User: The target is a Knr4/Smi1-like domain-containing protein from Flavobacteriaceae.

Target sequence: MKMPNKIVIQNPNPFSQNEITKLENLTGLTFTLELSTFFKNYAGGKPTIDGKDCQIDIIYQDGWKSSNVLVEIASFLSIQDSWQYISYLQEFRDHFEIPDRYVQVEKLIPIIKLMNATVYYATEGMHAGKIYYVDNGDFGILKISNSLDEFFNKLSPK

Starting antibody Fv, numbered sequentially along each chain: VH: EVQLQQSGPELVKPGASVKMSCKASGYTFTSYYMHWVKQKPGQGLEWIGFIYPYNGKAKYNEKFKGKATLTSDKSSSTAYMELSSLTSKDSAVYYCARGRGGLRPDIYWGQGTTLTVSS VL: DVLMTQTPLSLPVSLGDQASISCRSSQSDPFAIKFFTIEWYLQKPGQSPKLLIYKNSNRYSGVPDRFSGSGSGTDFTLKISRVEAEDLGVYYCFQLSPRLSTFGGGTKLEIK

The two are predicted to dock like this:
Amino acid sequence: MKMPNKIVIQNPNPFSQNEITKLENLTGLTFTLELSTFFKNYAGGKPTIDGKDCQIDIIYQDGWKSSNVLVEIASFLSIQDSWQYISYLQEFRDHFEIPDRYVQVEKLIPIIKLMNATVYYATEGMHAGKIYYVDNGDFGILKISNSLDEFFNKLSPK
Amino acid sequence: EVQLQQSGPELVKPGASVKMSCKASGYTFTSYYMHWVKQKPGQGLEWIGFIYPYNGKAKYNEKFKGKATLTSDKSSSTAYMELSSLTSKDSAVYYCARGRGGLRPDIYWGQGTTLTVSS
Amino acid sequence: DVLMTQTPLSLPVSLGDQASISCRSSQSDPFAIKFFTIEWYLQKPGQSPKLLIYKNSNRYSGVPDRFSGSGSGTDFTLKISRVEAEDLGVYYCFQLSPRLSTFGGGTKLEIK
């Protein structure tokens, strides 16, 4: 995974290998090289382009109509965020599954905060490497990218 | 067009059970939560719970645990609510409502089913 | 369980007045606060509720711009800048969450 040159990551607090291993143990998952590289270089930071905060244009289907929304990137999850988010989501796995037969929700790892939503990375299976938007209010899920590289190439300044 | 068609009015005796339906059309039934809402005459809205038709799992307001049972049938795109051990306190209009789906903002309500519990 | 406290319960106005309705969530966990959003509904007699605002501040399609939603954390407000006759009815806030959802008690907007 390679961060586009236009993007400057402010105040990263990258994960150590020990921290990544602990997250893998907590979740029972093996992280891809792409995900581990993201955590080791950029986690906890905030992306900027020309000193401005970033946003992403998310295209979605509303019935048979295509629509879009610009969503601001708040920050990348820190190690403390990752513990909190993963632990919170595991509580829900005992009572709810995040619904989407398109993706194995148990294979998703939260990586980026948005406004009222969270970006997840698929770690394993036939959807490994794909990037998902998940609404924090109703867990409505949408694939938004096929890789972290594609995701970051779509960022634009606010 | 998204539509939620609820079953007709029910008049039942105390102690009985009733099962009402909410038939969905115009969207992928398994992709959205179906909420159920109670409204007694002249009173506010109460959230009963929701069901996720994809996996059949339901979540309930604590007040309605043991009173309400939510189910769905994927093949008919129909959600059901059963109310048990009916009393006059259960007399109300009951709505089904399809929640929004993440970024998709539309919410649709059924027309309501009137339940009257009288001796 | 989480409660939504809605105030006032009744809001008498003259046409053209500004109206303001408040909702407060009892959620005390700073992390769990990140995992709910607020919807605002208007219900007229004999009708199903109609969505006005979703995700705290987003106006639903076709809703006049005199309606605005604001707030964050546990405190949320619906404002109507100039009340019209079609705005009369009962307003509800709704806390949407993957855990549990809850309606506020309602606010009846009515003519003085």

All structures and binding effects here are computed, not measured.

The first step makes heavy-chain Tyr54→Lys and light-chain Phe35→His. The tyrosine rests against target Asp100, and the phenylalanine against target Tyr85, Tyr88, Asn136 and Phe139. What happens?

Advisor: The variant scores far below the starting design, which remains the incumbent. No reliable binding arrangement emerges. A smaller, polar histidine may suit that aromatic patch poorly, though the lysine could also contribute.

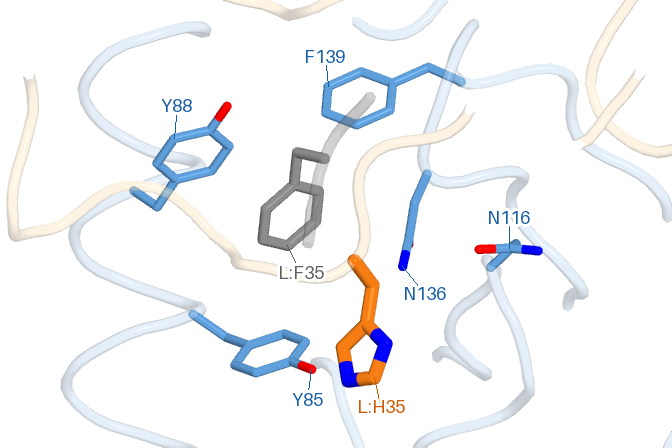
Light-chain Phe35→His, overlaid on the earlier pose near target Tyr85, Tyr88 and Phe139, with the old side chain gray, the new one orange and target residues blue. Throughout, dashed lines are the polar contacts of just the one model drawn; the text counts only contacts that most of the models share.

User: Next are heavy-chain Tyr52→Met and Tyr54→Asp, with light-chain Ser97→Ile. The original residues respectively graze target Pro99, lean on Asp100 and brush Gly137.

Advisor: Predicted binding is greatly reduced, and the incumbent stays. The complex is too uncertain to read contacts from. The new aspartate might repel target Asp100, but the substitutions cannot be separated.

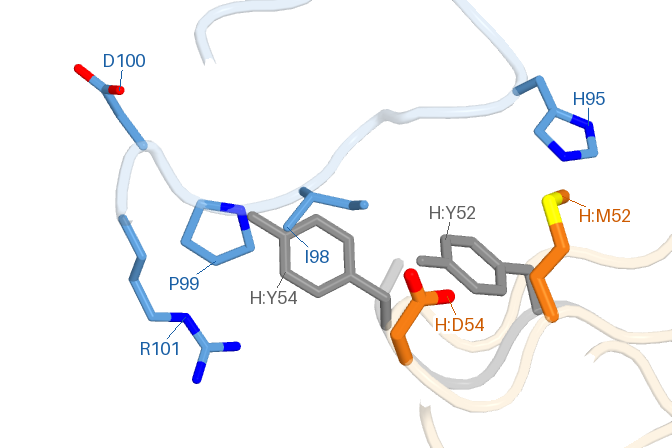
Heavy-chain Tyr54→Asp and Tyr52→Met near target His95, Pro99 and Asp100.

User: What about light-chain Phe31→Val alone? That ring lies against target Gln84, Tyr85 and Tyr88.

Advisor: It is predicted to bind more tightly and becomes the incumbent. Valine keeps Gln84 and Tyr88 but leaves Tyr85. Light-chain Ala32 now reaches target Tyr88, while heavy-chain Asn55 and Gly101 gain hydrogen bonds to target Glu97 and Asp138, respectively. Heavy-chain Arg100 loses its salt bridge to Asp138. The compact side chain probably lets the loop settle better against the helix.

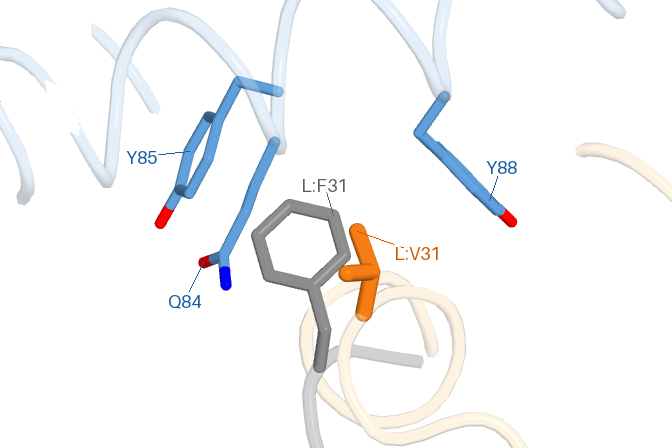
Light-chain Phe31→Val beside target Gln84, Tyr85 and Tyr88.

User: Now heavy-chain Leu103→Gly and light-chain Val31→Ala. The leucine nestles among target Ile58, Tyr60, Val69 and Tyr133, and the valine meets Gln84 and Tyr88.

Advisor: This is expected to hurt badly, so neither is kept. Glycine makes only a backbone hydrogen bond to target Asp135, and alanine retains just Tyr88. Leaving the leucine's hydrophobic site empty is a likely cost, though both substitutions remove packing.

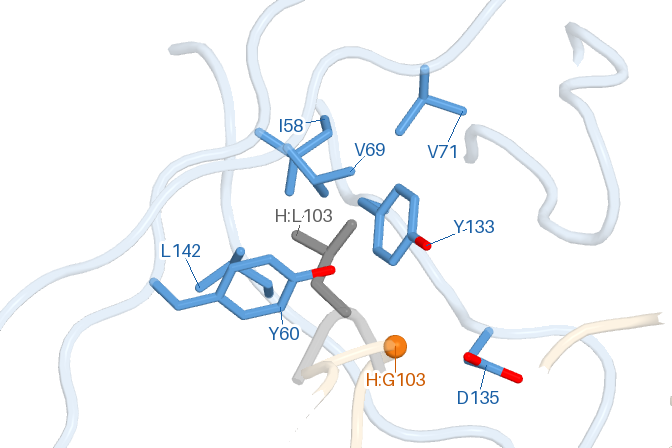
Heavy-chain Leu103→Gly among target Ile58, Tyr60, Val69 and Tyr133.

User: How do heavy-chain Tyr27→Phe and light-chain Ser97→Gly fare? The tyrosine touches target Gly63, and the serine's backbone hydrogen-bonds to that of target Gly137.

Advisor: They score below the incumbent and are dropped. Phenylalanine finds no lasting contact, and glycine only skims Gly137. Heavy-chain Gly101 and Gly102 also lose their backbone bonds to target Asp138. Added flexibility may loosen the hold on this target loop.

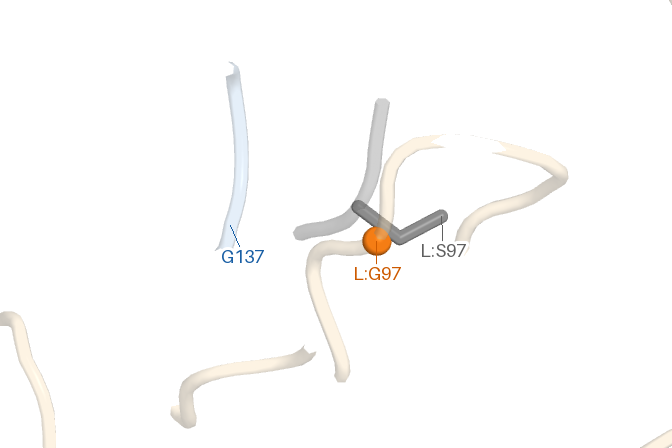
Light-chain Ser97→Gly next to target Gly137.

User: Consider light-chain Phe35→Leu and Thr37→Ser. The ring occupies the aromatic patch around target Tyr85, and the threonine sits against target Asn116.

Advisor: The pair is predicted to bind much more weakly and is discarded. Leucine keeps only target Asn136, and serine just grazes Gly137. With Tyr85, Tyr88 and Phe139 out of the leucine's reach, hydrophobicity alone seems a poor replacement for a broad, flat ring.

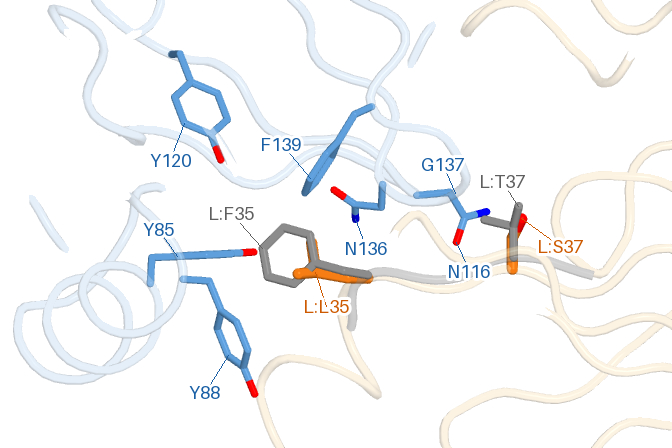
Light-chain Phe35→Leu and Thr37→Ser near target Tyr85, Tyr88, Asn116, Asn136 and Phe139.

User: And heavy-chain Ser31→Gly with light-chain Val31→Leu? The serine hardly reaches target Pro99, while the valine contacts Gln84 and Tyr88.

Advisor: Predicted binding is reduced, so the incumbent stands. Both new residues keep the same partners, but light-chain Ala32 loses target Tyr88 and light-chain Ser97 loses its bond to target Gly137. Leucine's extra length may displace its neighbours, although the glycine's effect is unresolved.

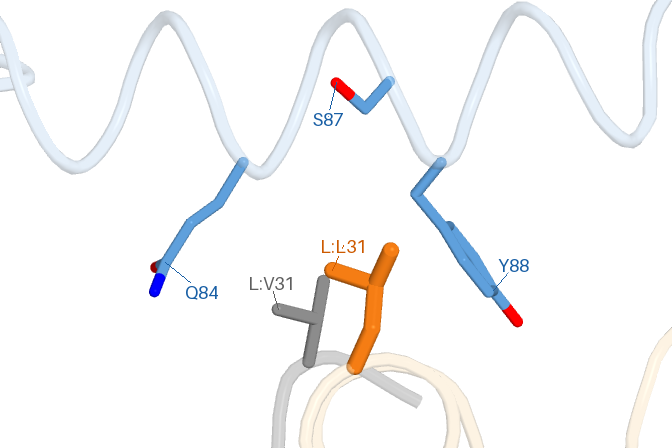
Light-chain Val31→Leu beside target Gln84, Ser87 and Tyr88.

User: The next step is heavy-chain Arg100→Ser and light-chain Thr37→Ile. The arginine forms a salt bridge with target Asp135, and the threonine touches Asn116.

Advisor: Together they are expected to hurt, and neither carries forward. Serine hydrogen-bonds to target Asp138, and isoleucine contacts Asn116 and Gly137. Backbone bonds from heavy-chain Gly102 and light-chain Ser97 disappear. A neutral hydroxyl probably cannot replace a positive charge beside these aspartates.

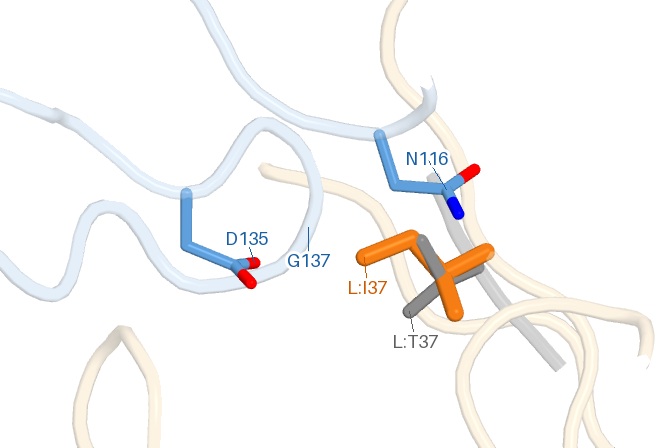
Light-chain Thr37→Ile near target Asn116, Asp135 and Gly137.

User: What of heavy-chain Gly101→Ile and Leu103→Phe, plus light-chain Phe35→Gly? The glycine's backbone bonds to target Asp138, the leucine fills the site by target Val69, and the phenylalanine covers the aromatic patch.

Advisor: This scores far below the incumbent and is set aside. There is no dependable model of the complex. Removing the light-chain ring while adding bulk to the heavy-chain loop may disturb both packing sites at once.

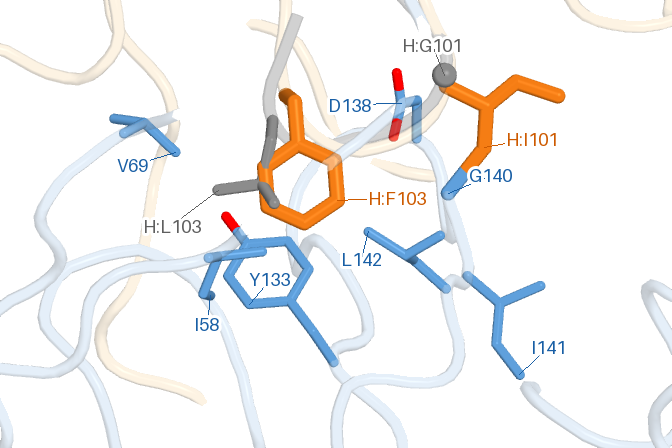
Heavy-chain Leu103→Phe and Gly101→Ile near target Ile58, Val69, Tyr133 and Asp138.

User: Then come heavy-chain Thr30→Asp and Lys59→Thr. The original threonine has no persistent target contact, while the lysine rests on target His95 and hydrogen-bonds to it.

Advisor: Predicted binding is essentially unchanged, and the incumbent is retained. Neither new residue engages the target steadily, and heavy-chain Asn55 loses its bond to target Glu97. These contacts appear dispensable, perhaps because exposed polar groups are equally well satisfied by water.

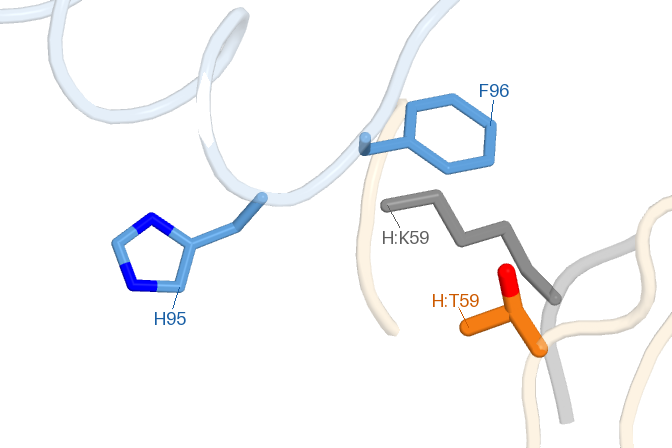
Heavy-chain Lys59→Thr near target His95 and Phe96.

User: How about heavy-chain Leu103→Arg and Asp106→Asn? The leucine sits in its hydrophobic site, and the aspartate lies near target Asp62, a like charge, while pairing with target Lys65.

Advisor: Much weaker binding is predicted, so both are rejected. The binder finds no well-defined placement. Asparagine would remove both a repulsion and a salt bridge, but burying arginine's charge among nonpolar side chains seems the larger problem.

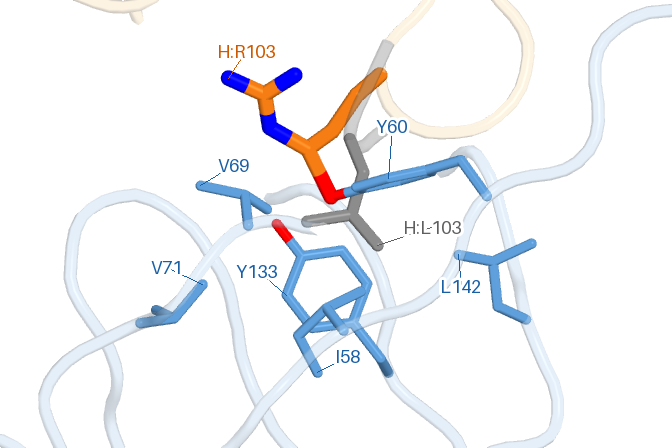
Heavy-chain Leu103→Arg among target Ile58, Tyr60, Val69 and Tyr133.

User: Now take heavy-chain Tyr108→Asn and light-chain Phe35→Val. The tyrosine only brushes target Asp62, and the phenylalanine spans Tyr85, Tyr88, Asn136 and Phe139.

Advisor: The incumbent stays, as these are expected to hurt severely. The docking is too uncertain to assign contacts. Valine is probably too short to span the patch, though losing the tyrosine could also unsettle the heavy-chain loop.

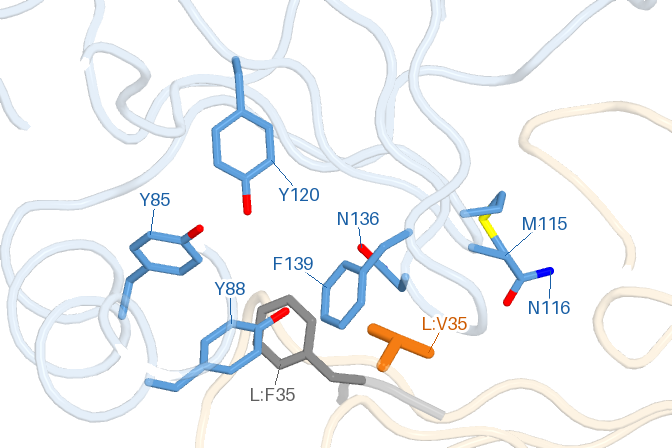
Light-chain Phe35→Val near target Tyr85, Tyr88, Asn136 and Phe139.

User: Next is heavy-chain Gly101→Arg with light-chain Asn56→Asp and Leu96→His. The glycine bonds through its backbone to target Asp138, the asparagine grazes Asn116, and the leucine lies on Gly137 and Asp138.

Advisor: Predicted binding is improved, making this the incumbent. The arginine hydrogen-bonds to the backbone of target His95, Asp138 and Phe139, and lies along Glu97, Asp138 and Gly140. The new aspartate bonds to target Asn116, and the histidine to the backbone of Gly137. Heavy-chain Arg100 and Arg104 also gain salt bridges to target Asp138 and Glu97, respectively. Arginine's reach and charge plausibly suit the space between these acidic loops, but this step cannot assign credit.

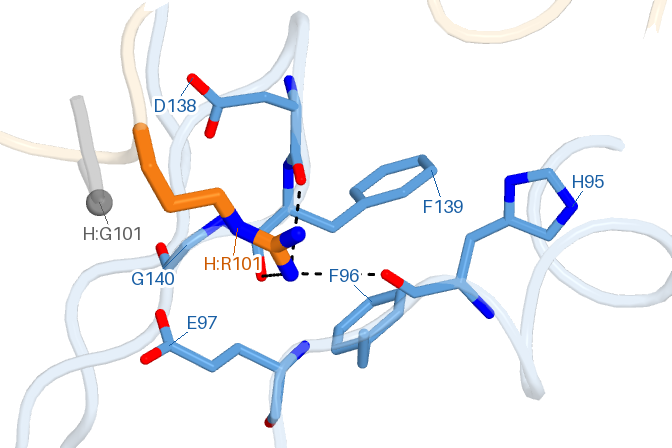
Heavy-chain Gly101→Arg among target His95, Glu97, Asp138, Phe139 and Gly140.

User: What does heavy-chain Arg101→Gly do by itself? That side chain links the target's His95 and Asp138 loops.

Advisor: It scores far below the incumbent, so arginine stays. Glycine scarcely touches target Asp138 and Gly140. Heavy-chain Tyr33 and Tyr52 lose target His95, and heavy-chain Arg104 loses its salt bridge to Glu97. This isolates Arg101 as important in this design, apparently both for its own bonds and for positioning its neighbours.

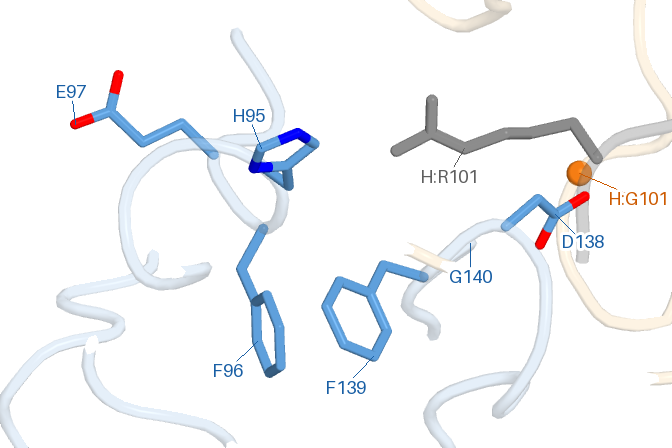
Heavy-chain Arg101→Gly near target His95, Glu97, Asp138 and Gly140.

User: And heavy-chain Tyr54→Met with Gly99→Pro? The tyrosine now rests on target Ile98, and the glycine has no regular target contact.

Advisor: The variant scores above the incumbent and replaces it. Neither new residue holds a steady contact. Heavy-chain Tyr33 gains a bond to the backbone of target His95, while light-chain His96 loses its bond to target Gly137. The contacts do not readily explain the gain. Proline may stiffen its loop in a useful shape, but neither substitution is tested alone.

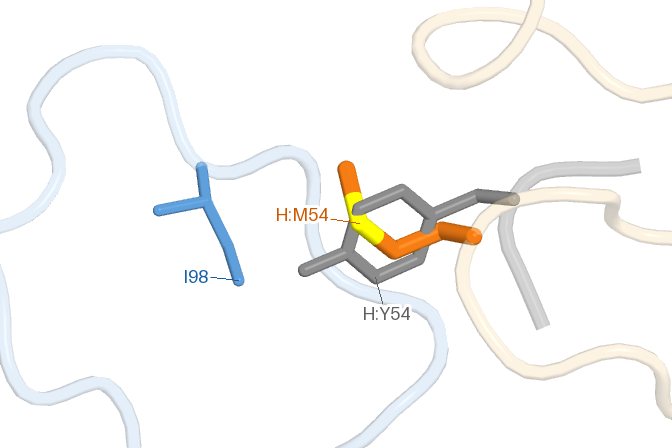
Heavy-chain Tyr54→Met near target Ile98.

User: Consider heavy-chain Tyr52→Trp and Arg101→Leu with light-chain Phe35→Tyr. The tyrosine contacts target His95 and bonds to Phe96's backbone. The arginine ties target His95 to Asp138, and the phenylalanine's patch now includes target Leu89.

Advisor: Predicted binding is sharply reduced, and all are dropped. Tryptophan barely reaches His95. Leucine still touches target Asp138 and Gly140 but lacks arginine's hydrogen bonds. The new tyrosine gains a backbone bond to target Gly137 while losing Leu89 and Phe139. Losing the arginine could explain much of this, so the aromatic substitutions are hard to judge.

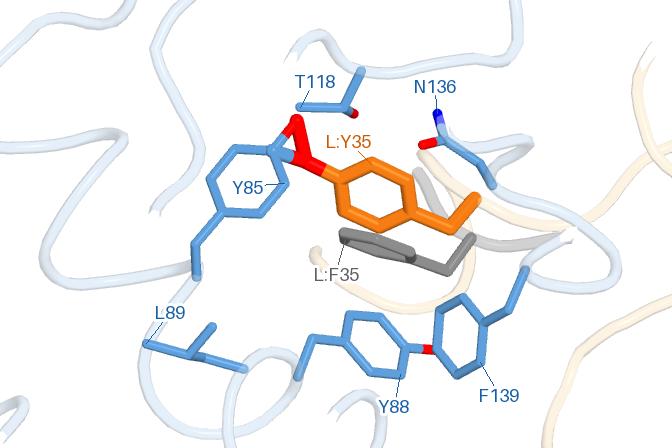
Light-chain Phe35→Tyr among target Tyr85, Tyr88, Leu89 and Phe139.

User: What about heavy-chain Leu103→Gly and Arg104→His? The leucine contacts target Tyr60, Val69 and Tyr133, while the arginine lies against Asp62 and pairs with Glu97.

Advisor: This is predicted to bind far more weakly, leaving the incumbent in place. Glycine only skims Val69 and Tyr133, and histidine rests on Tyr60 without the salt bridge. The binder shifts, and heavy-chain Tyr33, Phe50 and Tyr52 lose contacts with target His95. Giving up a hydrophobic anchor and a charge pair together probably lets it slide.

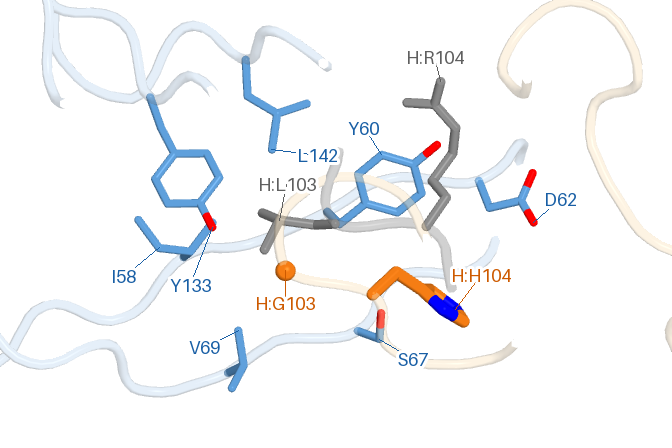
Heavy-chain Leu103→Gly and Arg104→His near target Tyr60, Asp62, Val69 and Tyr133.

User: Which design is best overall, and what does this target want?

Advisor: The best carries heavy-chain Tyr54→Met, Gly99→Pro and Gly101→Arg, with light-chain Phe31→Val, Asn56→Asp and Leu96→His. It scores far above the start, with a confidently modelled interface.

Final sequence: VH: EVQLQQSGPELVKPGASVKMSCKASGYTFTSYYMHWVKQKPGQGLEWIGFIYPMNGKAKYNEKFKGKATLTSDKSSSTAYMELSSLTSKDSAVYYCARPRRGLRPDIYWGQGTTLTVSS VL: DVLMTQTPLSLPVSLGDQASISCRSSQSDPVAIKFFTIEWYLQKPGQSPKLLIYKDSNRYSGVPDRFSGSGSGTDFTLKISRVEAEDLGVYYCFQHSPRLSTFGGGTKLEIK

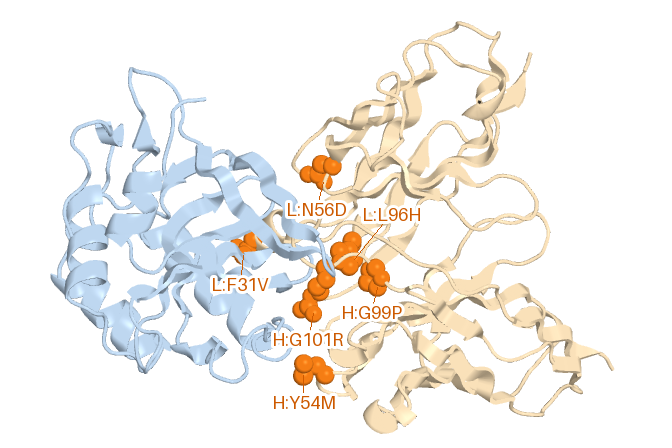
The whole final complex, with the target pale blue, the binder pale orange and side chains that differ from the start as orange spheres.

The predictions favor positive charge facing target Glu97, Asp135 and Asp138. Heavy-chain Arg101 has the clearest support, bridging to the target backbone at His95 and Asp138. Heavy-chain Arg100 and Arg104 and light-chain Lys55 supply salt bridges, and heavy-chain Tyr33 and Tyr52 hold the target's His95 loop.

They also favor two hydrophobic anchors: light-chain Phe35 against target Tyr85, Tyr88, Leu89 and Phe139, and heavy-chain Leu103 against target Tyr60, Val69 and Tyr133. Every variant replacing either scores far lower, though always with other substitutions present. Beside target Gln84 and Tyr88, compact valine is preferred at light-chain position 31.

The predictions argue against shrinking either anchor, putting charge in the leucine's site, stripping the heavy-chain loop's arginines, or disrupting backbone bonds to target Gly137 and Asp138. Heavy-chain positions 30 and 59 appear more tolerant.